# Designing a minibinder against an L,D-TPase catalytic domain

The target is an L,D-TPase catalytic domain-containing protein from Pseudomonadota.

Target sequence: MTLPERVQRSAAEMFDRRPDAQALVVDVRSQRLYLFEDGDFVGEYPVSTAEKGTGNREGSLQTPLGLHRVDEKIGADAPMGMIFRGRRPTGERAEILTGPDERAARDDVTTRILWLAGLEPGVNQGGDVDSKRRYIYIHGTPEEGRIGRPASHGCVRMTNADVIALFDRVEVGALVDIIE

Starting binder: REYDEDFERELLEKFYELKAIFIEEHGEELKGMSKEEVMDELFDFLENFLDIYEIYMLKAILRKER

The two are predicted to dock like this:
């Protein structure tokens, strides 16, 4: 078994809940996203979660834990590197920074957006712990050289190629468990 | 991007300028909304002008002031 037990347990719990759903496990410890379909592991991608670690409160700049769903998908026809604002394409494409220490001037959301909604009332849903109200996305980034280690401000970042691959496979309603 | 007083002040200045525009453009629509609904709509509007870091940072600044 090459997958961490915590990832396997998360996936199993999601399939107990919805046996026919796609399940994504975002593992903060490994900085990887794992995709499961029909109970089977089908792929994994390096990610970057919040530099400040995990936390569910609005304003924490931390990645929220717990069970979510993919609530909306934005950017299906956008070219790679398209910059989004207000979940709308801007028409500008980001310069991709591949160096491990390179930082973009802005924290641009690029290429695709999977907008997460929390499913655990009082934990990641409602009040000041609502992941959707916090604009917690899985999305592409110009800072591709930093993928694989914590560097975001709450969202789950992916390389632009990987977020396209994920987006093309994942449907609205897919379960996402963010664990540590 | 690191937090500092100049960044926070400039971000708050942008926030209040954009908030004024938001109220001018949406004033009639706001009359029936709760405070939470108004804040949700305001932040949806702000996302057209601010990057995701600025949005997160603004929420952090405003949380401290509550």
């Amino acid at each position: 078994m090459t997958l961490p037990e915590r990832v396997q347990r998360s996936a199993a719990e999601m399939f107990d809940r919805r046996p026919d759903a796609q399940a994504l496990v975002v593992d903060v410890r490994s900085q990887r996203l794992y995709l499961f379909e029909d109970g089977d592991f089908v792929g994994e991608y390096p990610v970057s979660t919040a530099e400040k670690g995990t936390g569910n409160r609005e304003g924490s700049l931390q990645t929220p834990l717990g069970l979510h769903r993919v609530d909306e998908k934005i950017g299906a026809d956008a070219p790679m590197g398209m910059i989004f604002r207000g979940r709308r394409p801007t028409g500008e494409r980001a310069e991709i920074l591949t160096g491990p220490d390179e930082r973009a001037a802005r924290d641009d959301v690029t290429t695709r957006i999977l907008w997460l909604a929390g499913l655990e009332p009082g934990v990641n849903q409602g009040g000041d712990v609502d992941s959707k109200r916090r604009y917690i996305y899985i999305h592409g980034t110009p800072e591709e050289g930093r993928i694989g280690r914590p560097a975001s401000h709450g969202c789950v970042r992916m390389t632009n190629a990987d977020v396209i691959a994920l987006f093309d496979r994942v449907e609205v309603g897919a379960l996402v468990d963010i664990i540590e | 991007r690191e937090y500092d007083e100049d960044f926070e002040r400039e971000l708050l200045e942008k926030f209040y300028e954009l908030k004024a525009i938001f109220i001018e453009e949406h004033g009639e629509e706001l009359k029936g909304m709760s405070k939470e609904e108004v804040m949700d709509e305001l932040f949806d509007f702000l996302e057209n002008f601010l990057d995701i870091y600025e949005i997160y940072m603004l929420k952090a600044i405003l949380r401290k002031e509550r």

All structures and binding outcomes here are predictions from modelling the interface, and none is measured.

## The end of helix 3

Problem: The starting binder is the first template, the best design so far against which a candidate is judged. What does R63Y, in its helix 3, do?

Solution: Computed binding goes down. R63 sits near the like-charged target R57, while tyrosine rests against target E58. Removing a possible repulsion looks favorable, so the contacts do not explain the loss.

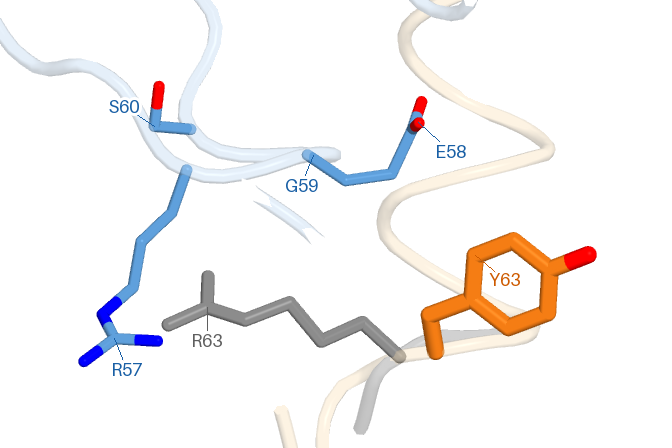
R63Y near target R57 and E58, with the old side chain gray, the new one orange and target residues blue. These views use one predicted model apiece and draw its polar contacts as dashes; only those that persist from model to model count as bonds in the text.

Problem: How does K59Y, one turn earlier, fare?

Solution: Predicted affinity falls sharply. K59 lies against target E58 and Y135 and forms a salt bridge with E58. The candidate cannot be placed reliably, perhaps because a rigid ring fits poorly where a flexible chain lay.

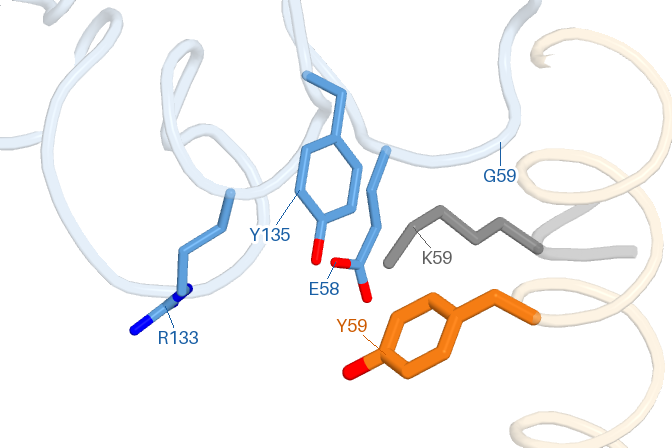
K59Y beside target E58, R133 and Y135.

## The middle of the interface

Problem: What follows from combining D44E in helix 2 with I52D in helix 3?

Solution: The pair is expected to hurt badly. D44 bonds to target R87 and Y135, and I52 touches target D107 and V109. No dependable binding arrangement emerges. Placing an acid beside D107 is a plausible cause, though the edits are not separated here.

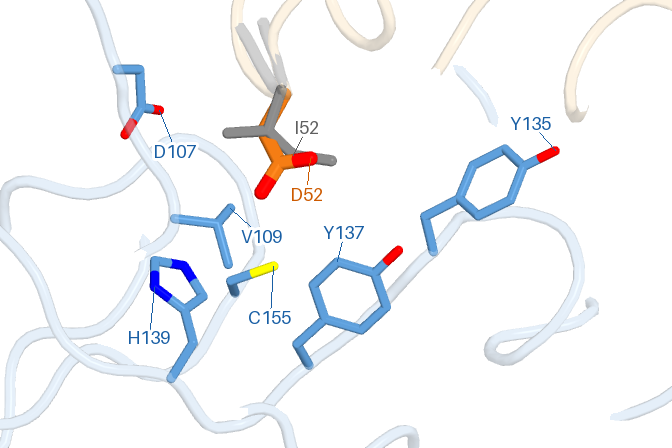
I52D overlaid on the template's pose, near target D107, V109 and Y135.

Problem: What happens with D40Y in helix 2 and Y56N in helix 3?

Solution: Computed binding goes down steeply. D40 makes a salt bridge with target R133, while Y56 nestles against target L61, H153 and C155 and hydrogen-bonds to the Y135 backbone. The candidate's position is uncertain, and losing either the charge or the ring could be responsible.

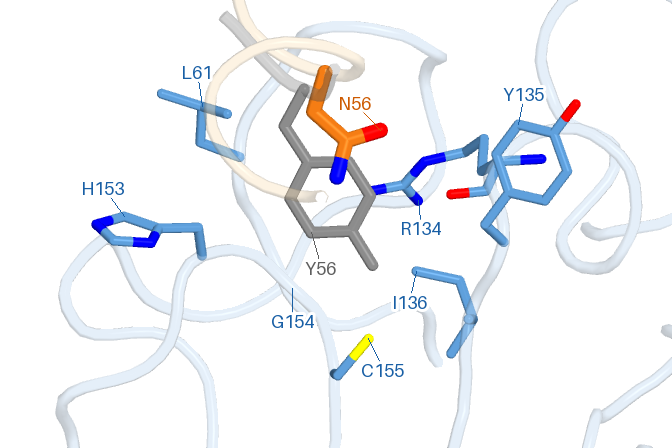
Y56N among target L61, Y135, H153 and C155.

Problem: What is the effect of Y53W in helix 3?

Solution: It is predicted to weaken binding. Y53 fits against target L61, D107 and H153, but the tryptophan version finds no convincing placement. Its double ring may be too large for this space.

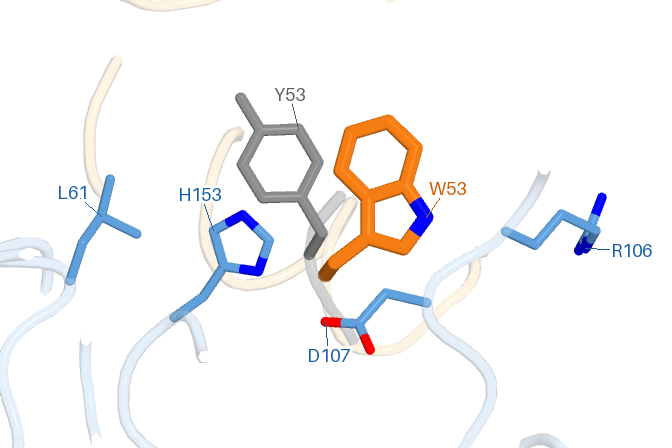
Y53W beside target L61, D107 and H153.

Problem: How does D44E fare alongside Y56H?

Solution: Predicted affinity stays about level, and the template stands. E44 loses the bridge to target R87 and only grazes Y135. H56 gives up target L61, C155 and the backbone bond, but lies against H153 and Y135. Binder E47 and A60 gain contacts with target Y135 and L61, respectively, which may offset the losses.

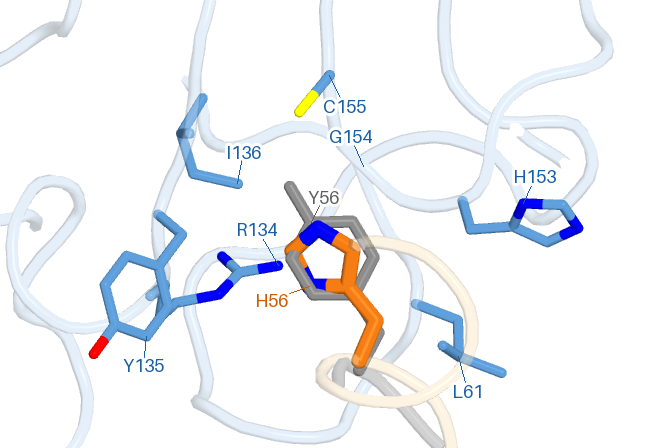
Y56H among target L61, Y135 and H153.

Problem: What do E47D in helix 2 and Y53F do together?

Solution: They are expected to hurt. The shorter D47 keeps its links to target G86, R87 and Y135 but loses the hydrogen bond to Y137. F53, lacking the hydroxyl, retains target D107 and H153 but loses L61. Neither edit can be blamed alone.

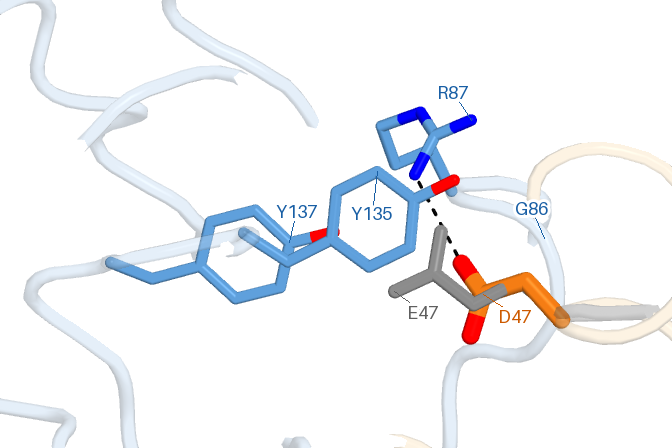
E47D near target G86, R87, Y135 and Y137.

Problem: What about E47S with L50F, in the loop after helix 2?

Solution: Computed binding goes up, and this candidate becomes the template. S47 keeps only the backbone hydrogen bond to target G86, so the bridge from here to R87 appears dispensable. F50 brushes target R85 and R106, where leucine had no lasting contact. Binder I52 now reaches target Y135, and binder F43 trades packing there for a backbone hydrogen bond. The gain belongs to the pair.

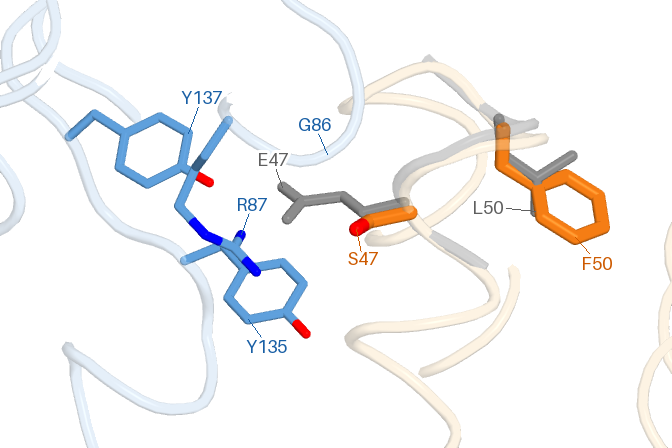
E47S and L50F, with target G86, R87, Y135 and Y137.

Problem: What does I52D do on its own?

Solution: Predicted affinity falls a long way. I52 fits among target D107, V109 and Y135, whereas the aspartate version has no trustworthy placement. A charge probably suits neither the greasy valine nor the neighboring acid.

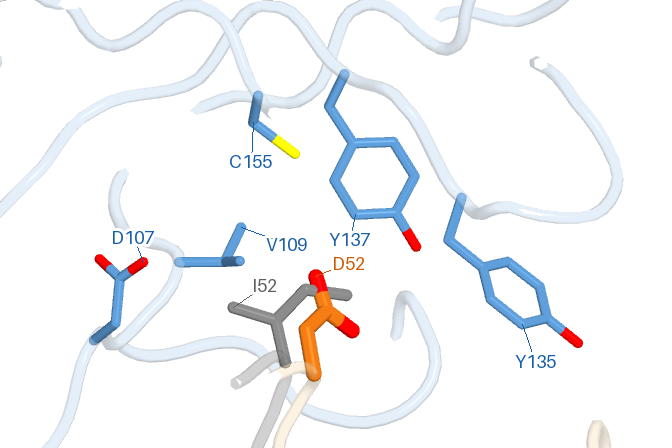
I52D among target D107, V109 and Y135.

## Around target E58 and R133

Problem: How does the binder respond to M39R in helix 2 plus R63S?

Solution: The pair is predicted to strengthen binding, and both edits enter the template. M39 makes no persistent contact, but R39 forms a salt bridge with target E58. S63 withdraws from the target, giving up a bridge to D128 that R63 makes in the preceding template, but also its closeness to R57. The new bridge, reduced repulsion or both may explain the gain.

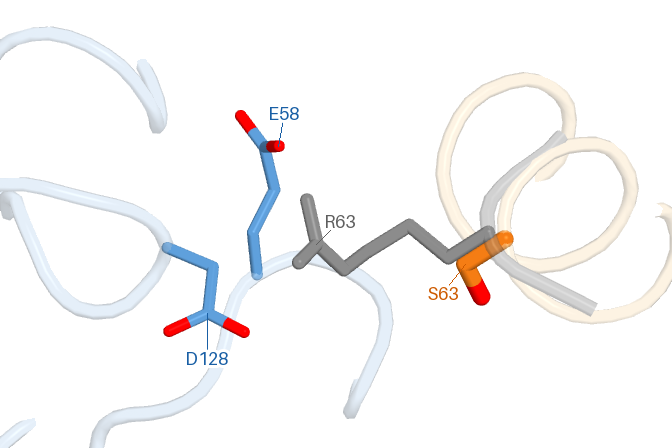
R63S near target E58 and D128.

Problem: What comes of R39L and D40F, neighbors in helix 2?

Solution: Computed binding goes down heavily. L39 loses the bridge to target E58, and F40 exchanges the bridge to target R133 for glancing contact with R133 and Y135. Hydrophobic side chains seem poor substitutes for this pair of complementary charges.

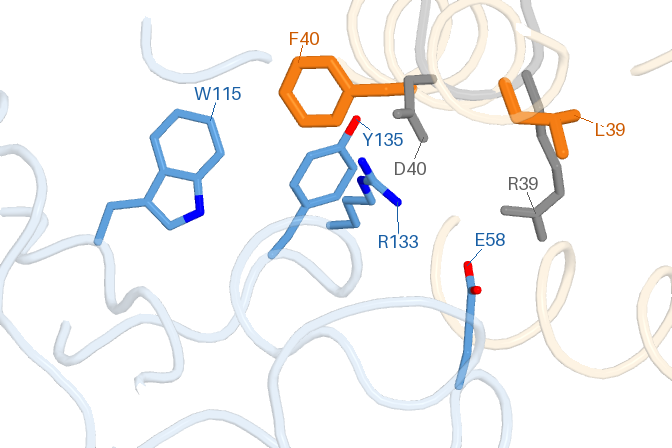
R39L and D40F near target E58, R133 and Y135.

Problem: How do D40G and Y53H fare together?

Solution: They are expected to hurt greatly. G40 has no side chain to engage target R133, and glycine tends to destabilize helices. H53 keeps target D107 and H153 but loses L61, while binder D51 lets go of target D107. Either edit could drive the decline.

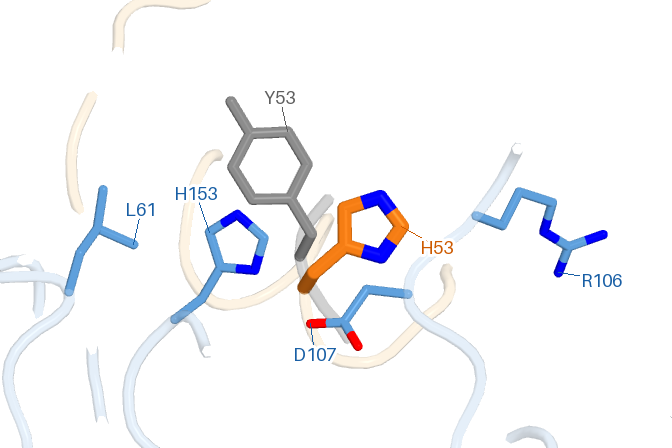
Y53H beside target L61, D107 and H153.

Problem: What does K59M do in helix 3?

Solution: Predicted affinity rises, and the template takes on the edit. Lysine's bridge to target E58 and hydrogen bond to the R133 backbone disappear, but methionine lies along target E58 and R134. Binder R39, already paired with E58, now bonds to that backbone despite the like charge of R133. With R39 supplying the charge, a flexible nonpolar chain may serve better at 59.

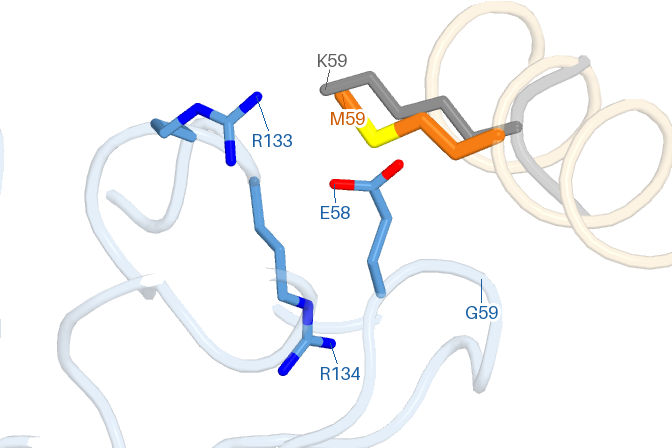
K59M beside target E58, R133 and R134.

Problem: What follows from Y56Q and M59N, both in helix 3?

Solution: Together they are predicted to weaken binding. Q56 keeps target L61, loses H153 and C155, and shifts its hydrogen bond from the Y135 backbone to that of R134. N59 touches target E58 but no longer R134. These smaller polar side chains probably cover the surface less well.

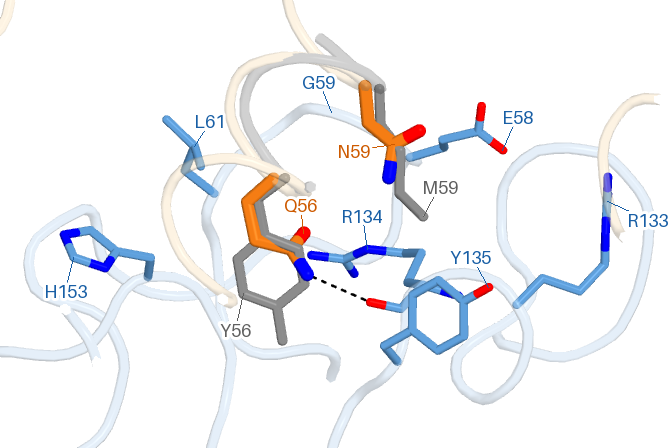
Y56Q and M59N near target E58, L61, R134 and H153.

## From helix 2 into helix 3

Problem: What does D44E do by itself?

Solution: Computed binding is essentially unchanged, so the template keeps D44. Both acids form a salt bridge with target R87 and a backbone hydrogen bond with Y135. The extra length appears tolerated, which points to I52D as the trouble in their earlier pairing.

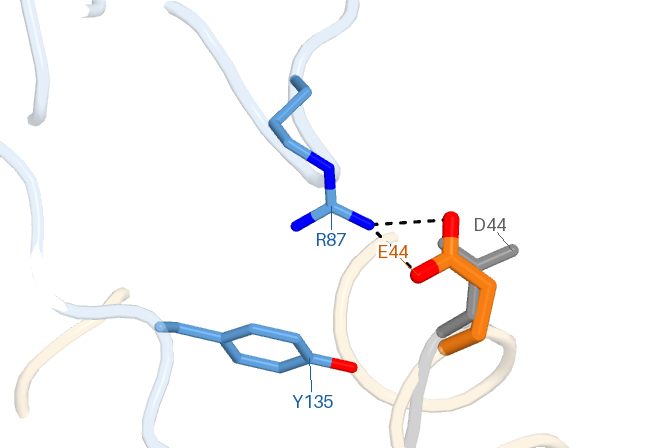
D44E beside target R87 and Y135.

Problem: How do the loop edits Y3M and D51S fare?

Solution: Predicted affinity falls. Neither residue at binder position 3 engages the target consistently. D51 rests against target D107 and hydrogen-bonds to its backbone, whereas S51 only skims target R85. Binder I52 and Y53 also lose contacts. D51S is the likelier cause, although it is not isolated.

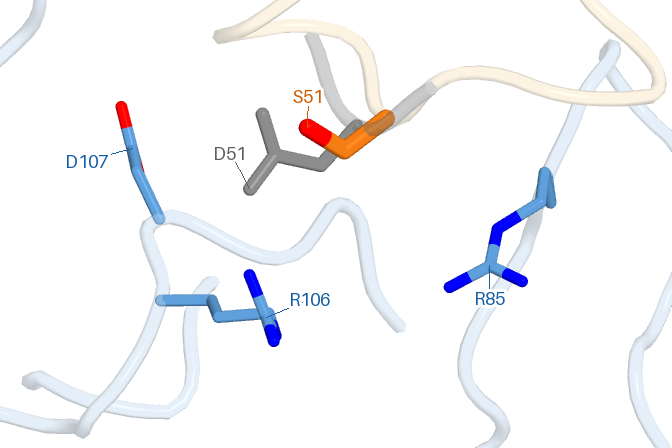
D51S near target R85, R106 and D107.

Problem: What does I52D do in the present template?

Solution: It is expected to hurt. Of isoleucine's target partners, D107, V109 and Y135, aspartate retains only V109. Binder D51 also releases D107, and binder Y53 loses target L61, suggesting that the charge unsettles its neighbors.

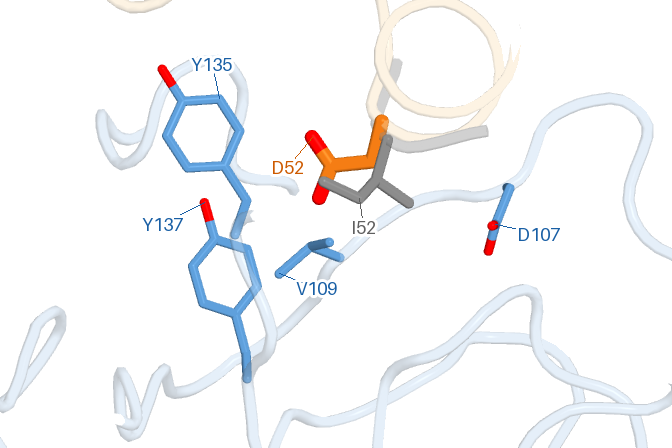
I52D near target D107, V109, Y135 and Y137.

Problem: And what does I52F do?

Solution: Computed binding goes down sharply. F52 keeps isoleucine's partners, reaches target Y137 and C155, and adds a backbone hydrogen bond to D107. However, binder Y53 loses D107 and binder Y56 loses C155. The ring may crowd these tyrosines, so more contacts need not mean a better fit.

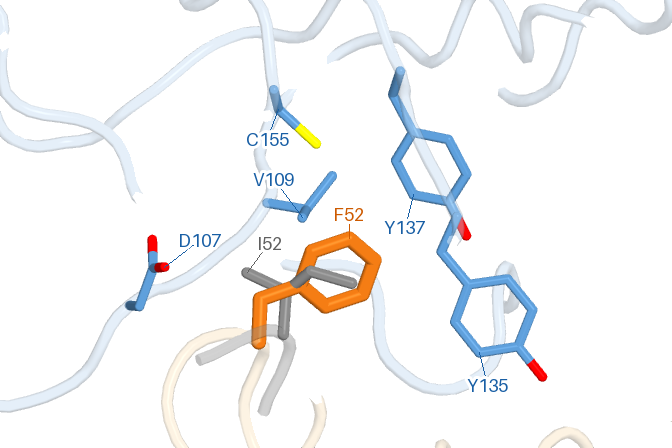
I52F among target D107, V109, Y135, Y137 and C155.

## The whole interface

The best design carries M39R, E47S, L50F, K59M and R63S. It is predicted to bind far more strongly than the starting binder, and its interface is modelled with confidence.

Final binder: REYDEDFERELLEKFYELKAIFIEEHGEELKGMSKEEVRDELFDFLSNFFDIYEIYMLMAILSKER

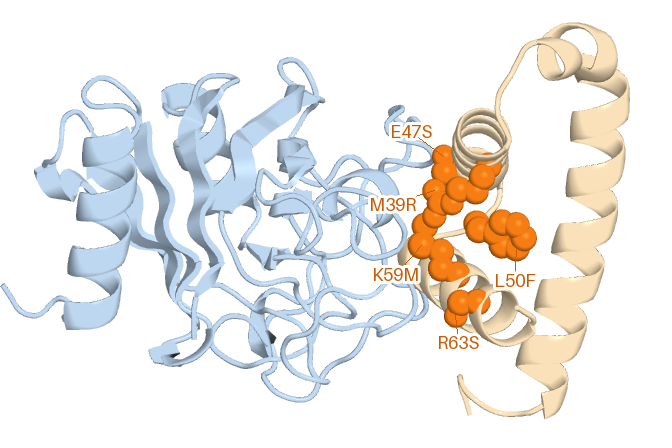
The final complex, with the target pale blue, the binder pale orange and side chains that differ from the start as orange spheres.

## What this target wants

In helix 3, the predictions favor a medium-sized hydrophobic residue, isoleucine, at binder position 52, against target D107, V109 and Y135. They favor tyrosines at 53 and 56 around target L61 and H153, although histidine at 56 is tolerated in one pairing. At 59, with R39 present, flexible methionine is preferred along target E58 and R134.

In helix 2, they favor complementary charges: arginine at 39 for target E58, aspartate at 40 for target R133, and either acid at 44 for target R87. Loop residue D51 appears useful for holding the target's D107 backbone. Serine suffices at 47 and 63, though these edits, like L50F and M39R, are supported only in pairs.

The predictions argue against an acid or a bulky ring at 52, tryptophan at 53 and tyrosine at 59 or 63. Every candidate that replaces D40 also has much lower computed binding, though each carries a second edit.